The binder covered a stretch of a bacterial IS200/IS605 family transposase where β-strands, largely hydrophobic on their exposed face, lie between a helix and a basic loop. All structures and binding outcomes here were computed, and none was measured.

The target sequence: MKDYRRGAHTTFEIHLHLVWVTKYRKPVLTGEVGLRVRELLREICGNHEVTIMKGHISKDHVHLFVSIPPQVTISRLLQMLKGKSSFKLMHEFAHLRKKFWGRHMWARGYFCVSSGNVTDEVIAQYIEGQNHDQDSDFRVEGEPEAG

The starting minibinder, 94 residues long: EDEPFVVFIDVDDSEEDKKLIKLLLKLFMAGGKIDEDSEDYEKLKKKVIKLYKKIRRQHGGSPLYKKVQKQIKKYLQSVLGLDSEDELEAKINQ

Structure prediction before any mutation:
């Protein structure tokens, strides 16, 4: 029996590319906000047995490449990632509350596609900006390099 | 409550599927940034519909592709603001 978990969709481990954007594509995920988003997403994923294999926080969108266990549904995960992060960020950053009039900071919806050689390449090409960032597995756009 | 525009595609390693995924991602990214009435957004919608028609014609009998077709139809219905699958099929078949 062929039992592959790497993009054949016949395995326990499901690899997904998840993308969502800020409402109106406002470029607010920079500096302290971007770093805080990374912390929150790591915490949420860690609490739900979701492994972040790679992540990229751009000024106006988030890309996560994750491994999820079979008991976690995609919609539930996105509800937690977007809902909890929006709530905490709006609580912690007054300028975000002003820019979004106290409303949810993420646009409706998300893009989700299963991992595969072609799919991984297409998503990486479009989302990661193709800039030569040497950071490990979860990058925030514009963060200082450690040297 | 957040309404998902969920796209989950089990695709194989074809250039046509790669192109469709790229266009769907572009359309998704554009929807958060620009007005629905923008000329660029309308061009993206037309490209996605055109490629979907081509893929549907080529792969319509495949069990794997039927799953992909269902997810793409759901996404197009949402992006086009249509209330039913019948409305979507009418618009696609124009």
């Amino acid at each position: 029996m062929k039992d592959y978990r790497r993009g054949a969709h016949t395995t326990f481990e499901i690899h997904l590319h998840l993308v969502w954007v800020t409402k109106y594509r406002k470029p607010v995920l920079t500096g302290e906000v971007g770093l805080r988003v990374r912390e929150l997403l790591r915490e949420i994923c860690g609490n739900h047995e979701v492994t972040i294999m790679k992540g990229h926080i751009s000024k106006d969108h988030v890309h996560l490449f994750v491994s999820i266990p079979p008991q976690v549904t995609i919609s539930r995960l996105l509800q937690m990632l977007k809902g909890k992060s929006s709530f905490k960020l709006m609580h912690e950053f007054a300028h975000l509350r002003k820019k979004f009039w106290g409303r949810h900071m993420w646009a409706r919806g998300y893009f989700c596609v299963s991992s595969g050689n072609v799919t991984d390449e297409v998503i990486a090409q479009y989302i990661e900006g193709q800039n030569h960032d040497q950071d490990s597995d979860f990058r925030v756009e514009g963060e200082p390099e450690a040297g | 409550e957040d309404e998902p525009f969920v796209v989950f595609i089990d695709v194989d390693d074809s250039e046509e599927d790669k192109k469709l995924i790229k266009l769907l991602l572009k359309l998704f990214m554009a929807g958060g940034k620009i007005d629905e009435d923008s000329e660029d957004y309308e061009k993206l919608k037309k490209k996605v519909i055109k490629l979907y028609k081509k893929i549907r014609r080529q792969h319509g009998g495949s069990p794997l592709y039927k799953k992909v077709q269902k997810q793409i139809k759901k996404y197009l219905q949402s992006v086009l603001g249509l209330d039913s699958e019948d409305e979507l099929e009418a618009k696609i078949n124009q």

At the outset, the binder's first strand paired with the target's backbone at Cys112. Its first helix laid Leu25, Phe28 and Met29 across the target's Val19, Val21, Phe111 and Tyr126, while its acidic N-terminus reached the target's Lys82.

Scoring the first design, I9K/D10V, suggested essentially unchanged binding. Both binder loop positions had only grazed the target's Ser114; Lys9 still did, and Val10 made no lasting contact. Such peripheral side chains probably had little to offer, and the starting design stayed in place.

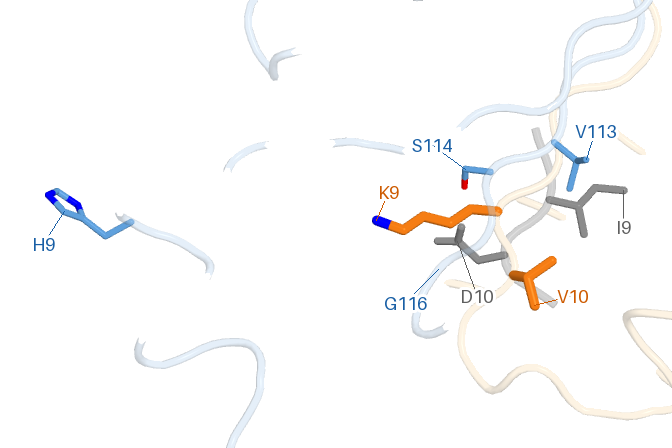
I9K/D10V near the target's Val113 and Ser114, with old side chains in gray, new ones in orange and target residues in blue. Here and below, any dashes link polar atoms that lie close in one sampled model; a bond that most other predictions lack is treated as absent in the text.

L25V, compared with the starting design, was predicted to reduce affinity. Valine kept leucine's contacts with the target's Phe111 and Tyr126 and added Ile127, but the binder's Lys18 lost its salt bridge to the target's Glu121. A shorter, β-branched residue may have seated the helix less well.

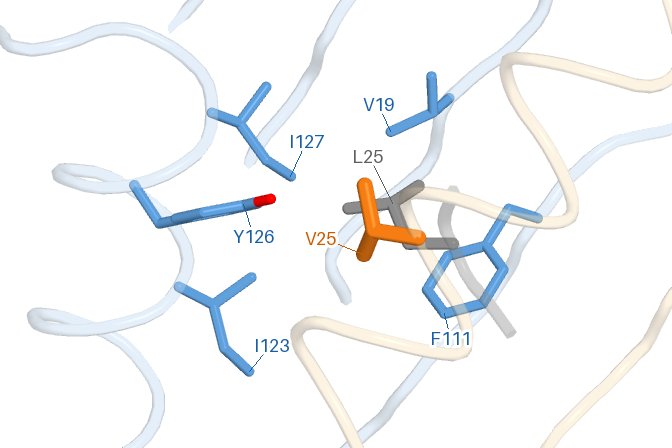
L25V beside the target's Phe111, Tyr126 and Ile127.

Per the model, D10H/F28D severely impaired recognition, and the binder could no longer be placed reliably. Phe28 had nestled against the target's Val19, Trp20 and residues 109 to 111, whereas Asp10 was marginal. Putting a carboxylate into that hydrophobic patch was the likelier cause, although the swaps were not separated.

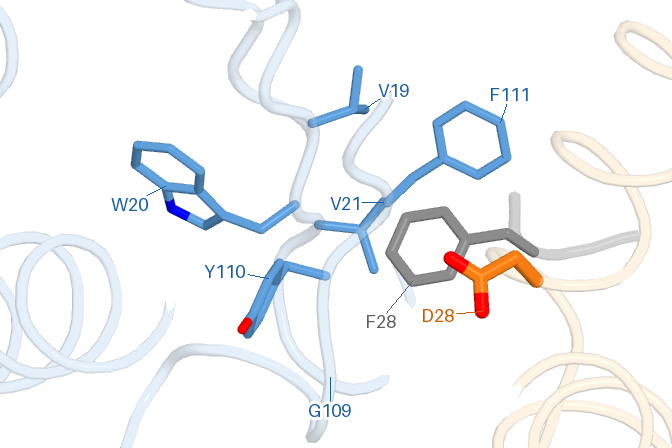
F28D laid onto the earlier design's pose, by the target's Val19, Trp20 and Phe111.

Under F5G, predicted affinity rose sharply. Phe5, in the binder's first strand, had rested on the target's Gly109, while glycine only brushed Tyr110. The binder's N-terminus rearranged: Glu3 took over from Asp2 the salt bridge to the target's Lys82 and the hydrogen bond to the Gly109 backbone, and also lay against Tyr110. Removing the side chain apparently gave it the room or flexibility to do so. This became the best design so far.

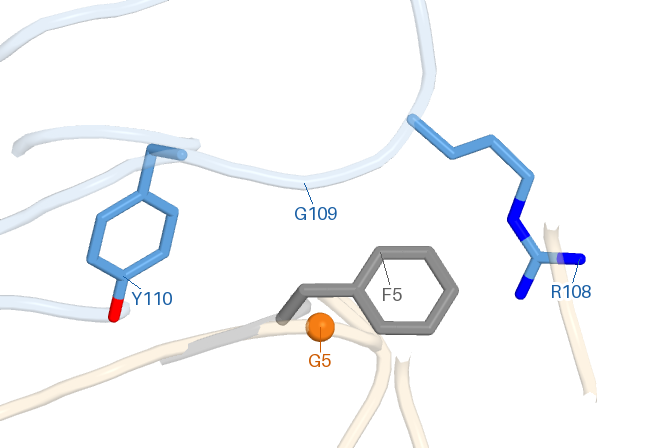
F5G beside the target's Arg108, Gly109 and Tyr110.

With G5N applied to that design, modeled binding went down. Asparagine leaned on the target's Tyr110 and hydrogen-bonded to its backbone, but the binder's Glu3 lost its hold on Lys82, Gly109 and Tyr110. The local gain seemingly cost a better anchor.

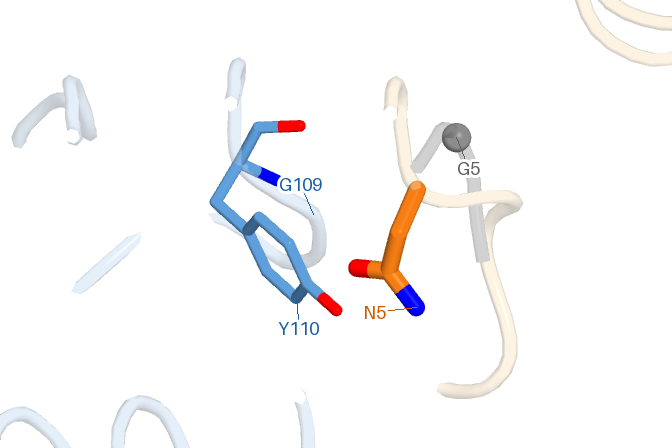
G5N next to the target's Gly109 and Tyr110.

Scoring V6I/S78M suggested much poorer binding. In the binder's strand, Ile6 met the target's Phe111 and made backbone hydrogen bonds with Tyr110 and Cys112, where valine had scarcely touched Tyr110. In the third helix, Met78 gave up serine's faint contact with the target's Arg108. Packing against the target's Tyr24 and Arg25 also dwindled, but the contacts did not readily explain so large a drop.

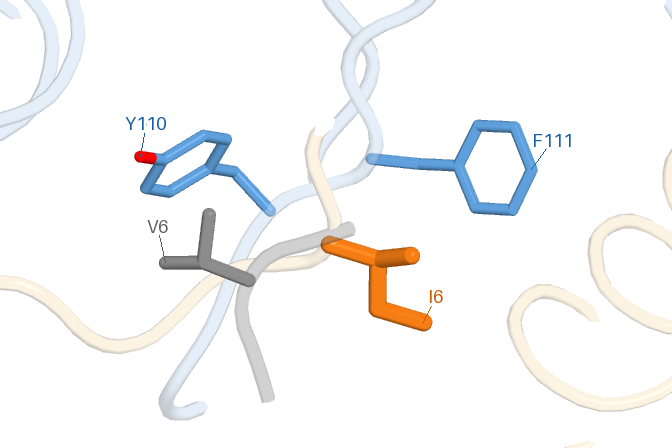
V6I near the target's Tyr110 and Phe111.

M29I, compared with the best design so far, was predicted to reduce affinity greatly. Methionine had stretched from the binder's first helix to the target's Val21, Arg25, His61 and Tyr126, with a backbone hydrogen bond to Arg25. Isoleucine kept only the packing against Arg25. Though just as hydrophobic, it probably lacked the reach for this pocket.

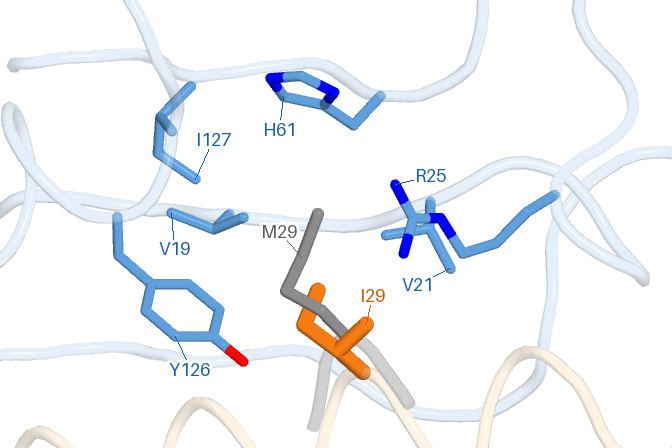
M29I among the target's Val21, Arg25, His61 and Tyr126.

Per the model, G5E probably impaired recognition. Glutamate settled against the target's Tyr110, and the binder's Glu3 lost its own packing there. Phenylalanine, asparagine and glutamate had now all fared worse than glycine, suggesting that a side chain here interfered with the seating of residue 3.

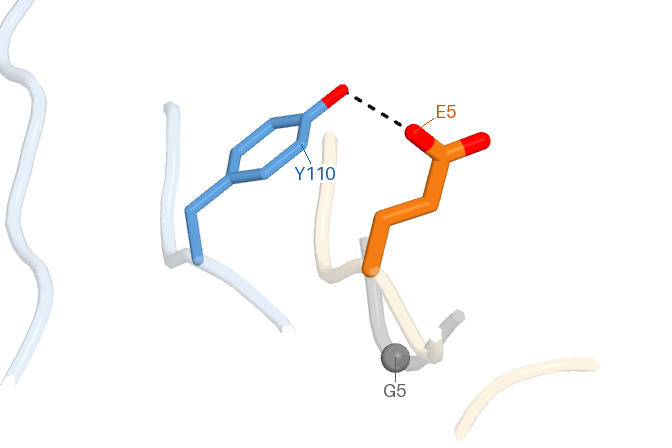
G5E beside the target's Tyr110.

Under E3D/K22Y, predicted affinity went up. The binder's shorter Asp3 kept the links to the target's Lys82, Gly109 and Tyr110 and added packing against Gly109. In the first helix, Lys22 had touched the target's Val122, whereas Tyr22 lay against Tyr126. A snugger acidic anchor or the new aromatic pairing could have been responsible. Both swaps were carried forward into the new best design so far.

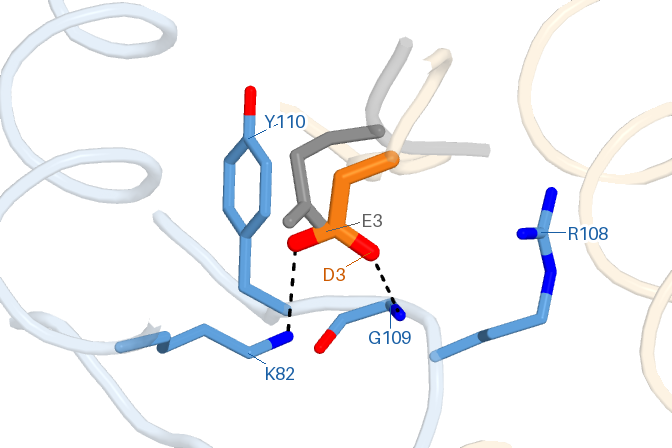
E3D with the target's Lys82, Gly109 and Tyr110.

With F8V/Y22F applied, modeled binding fell steeply. Val8 preserved the strand's backbone hydrogen bonds to the target's Cys112 and Ser114 and its contact with Val113, but no longer reached Phe111. The binder's Phe22 kept the target's Tyr126 and added Val122. Losing the ring at position 8 was the more obvious suspect, though the missing hydroxyl at 22 could not be excluded.

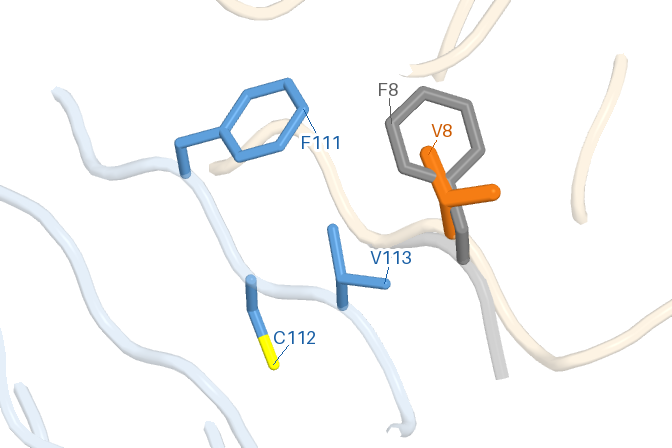
F8V by the target's Phe111, Cys112 and Val113.

Scoring D13I suggested far poorer binding. From the loop after the binder's strand, Asp13 had hydrogen-bonded to the target's Asn117 and the backbone of Val118, while also resting against Val118. Isoleucine merely touched Asn117, and the binder's Val11 lost the target's Thr119. An acceptor probably suited this spot because backbone amides are left exposed at the start of the target's helix.

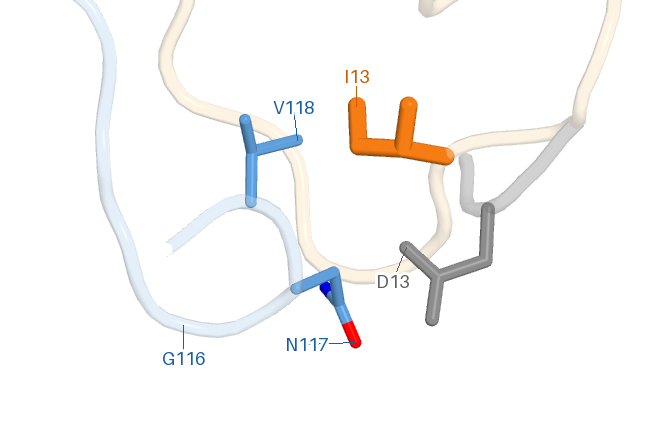
D13I near the target's Asn117 and Val118.

V11T/K33Y, compared with the best design so far, was predicted to preserve affinity and was not adopted. The binder's Thr11 only skimmed the target's Thr119, where valine had packed. Tyr33 lay against the target's Arg25 as lysine had, without the like charge. Either both effects were small or they canceled.

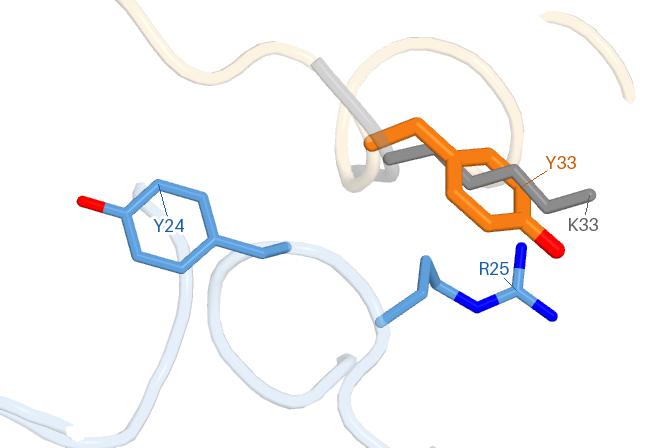
K33Y beside the target's Tyr24 and Arg25.

Per the model, M29F/K33Y probably left recognition intact. Unlike isoleucine, the binder's Phe29 spanned the target's Val21, Arg25, His61 and Tyr126, trading Ile127 for Val19. Tyr33 again removed the like charge beside Arg25 with no evident net benefit, and neither swap was kept.

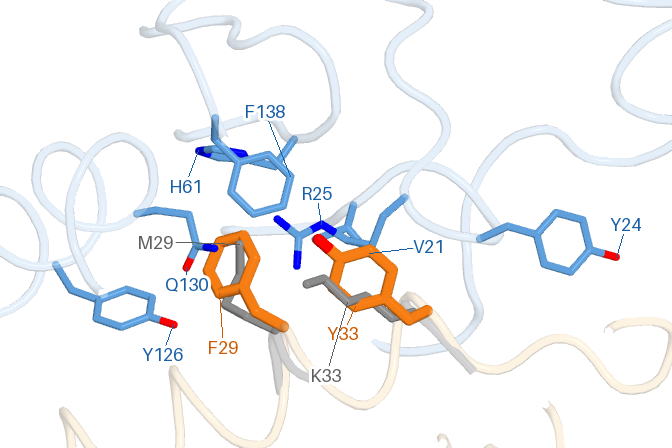
M29F/K33Y among the target's Val21, Arg25, His61 and Tyr126.

Under D3T/D12Q, predicted affinity dropped heavily. The binder's Thr3 lost both the salt bridge to the target's Lys82 and the hydrogen bond to Gly109. Gln12 lost only a glancing contact with the target's Val118, though its neighbor Asp13 let go of Asn117. The missing charge at position 3 was the simplest explanation, but it was not tested alone.

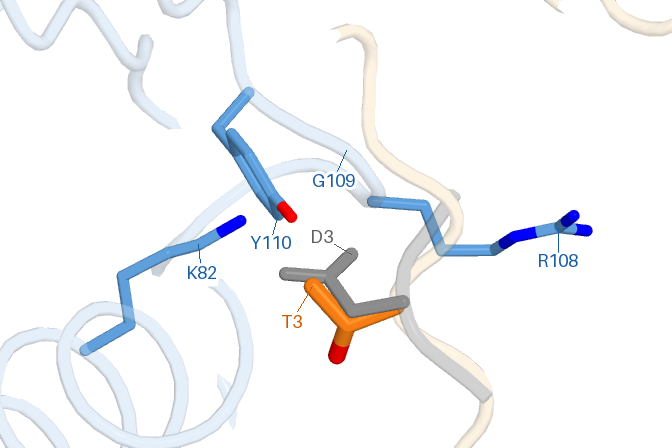
D3T near the target's Lys82, Gly109 and Tyr110.

With D13L/Y22R applied, modeled binding went far down. The binder's Leu13 still touched the target's Val118 but made neither of aspartate's hydrogen bonds. Arg22 exchanged packing on the target's Tyr126 for a hydrogen bond to Gln125. The result echoed D13I, although the lost aromatic contact may have contributed.

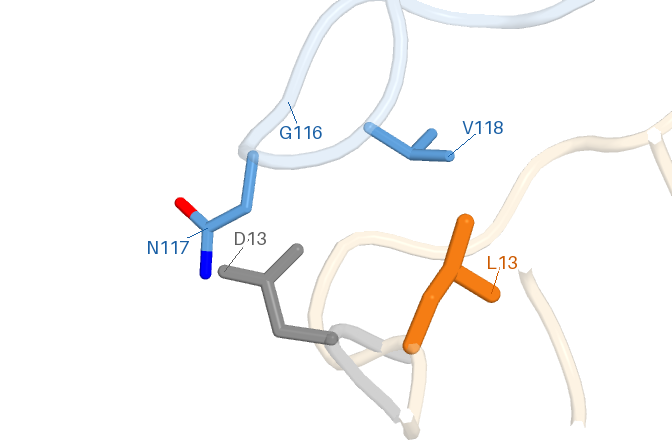
D13L beside the target's Asn117 and Val118.

Scoring M29F/D35N suggested unchanged binding, and the swaps were not retained. The binder's Phe29 kept all of methionine's contacts and added the target's Val19, while Asn35 rested on the target's Tyr24 just as aspartate had. Phenylalanine again looked like a workable substitute.

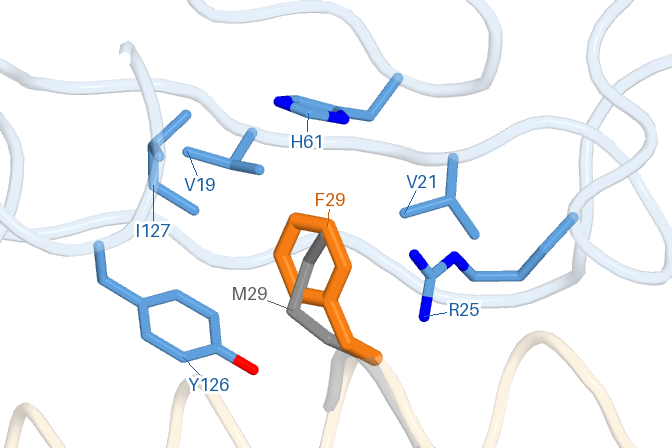
M29F among the target's Val19, Val21, His61 and Tyr126.

The best design overall carried E3D/F5G/K22Y. It had a confidently modeled interface and was predicted to bind far better than the starting design.

Its sequence: EDDPGVVFIDVDDSEEDKKLIYLLLKLFMAGGKIDEDSEDYEKLKKKVIKLYKKIRRQHGGSPLYKKVQKQIKKYLQSVLGLDSEDELEAKINQ

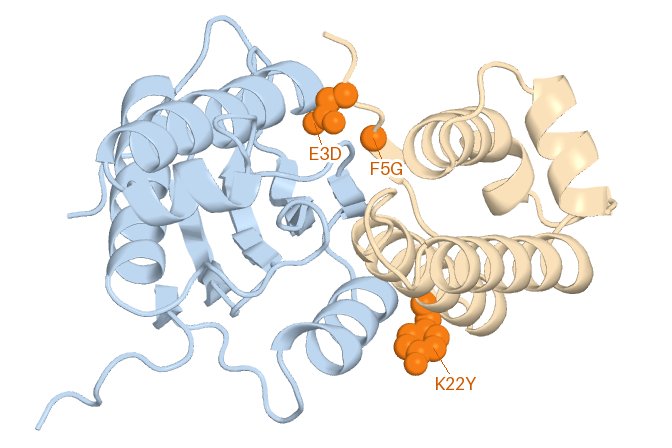
The whole final complex, with the target in pale blue, the binder in pale orange and the side chains that differ from the start as orange spheres.

The predictions favored a hydrophobic center held between polar anchors. In the binder's helix, that meant leucine over valine at 25, phenylalanine at 28, and a long or aromatic residue at 29, covering the target's Val19, Val21, Phe111 and Tyr126. The best design also set Phe8 against the target's Phe111 and Tyr22 against its Tyr126, though those positions were varied only in pairs. At one end, the models preferred an acid at binder position 3 for the target's Lys82, with glycine at 5 to let it settle. At the other, they preferred Asp13 for the target's Asn117 and Val118 backbone.

Binder positions 9, 10, 11, 33 and 35 appeared tolerant of the swaps tried there in neutral pairs. The predictions argued against a side chain at 5, β-branched residues at 25 or 29, hydrophobic residues at 13 and, less directly, a charge at 28 or the loss of one at 3.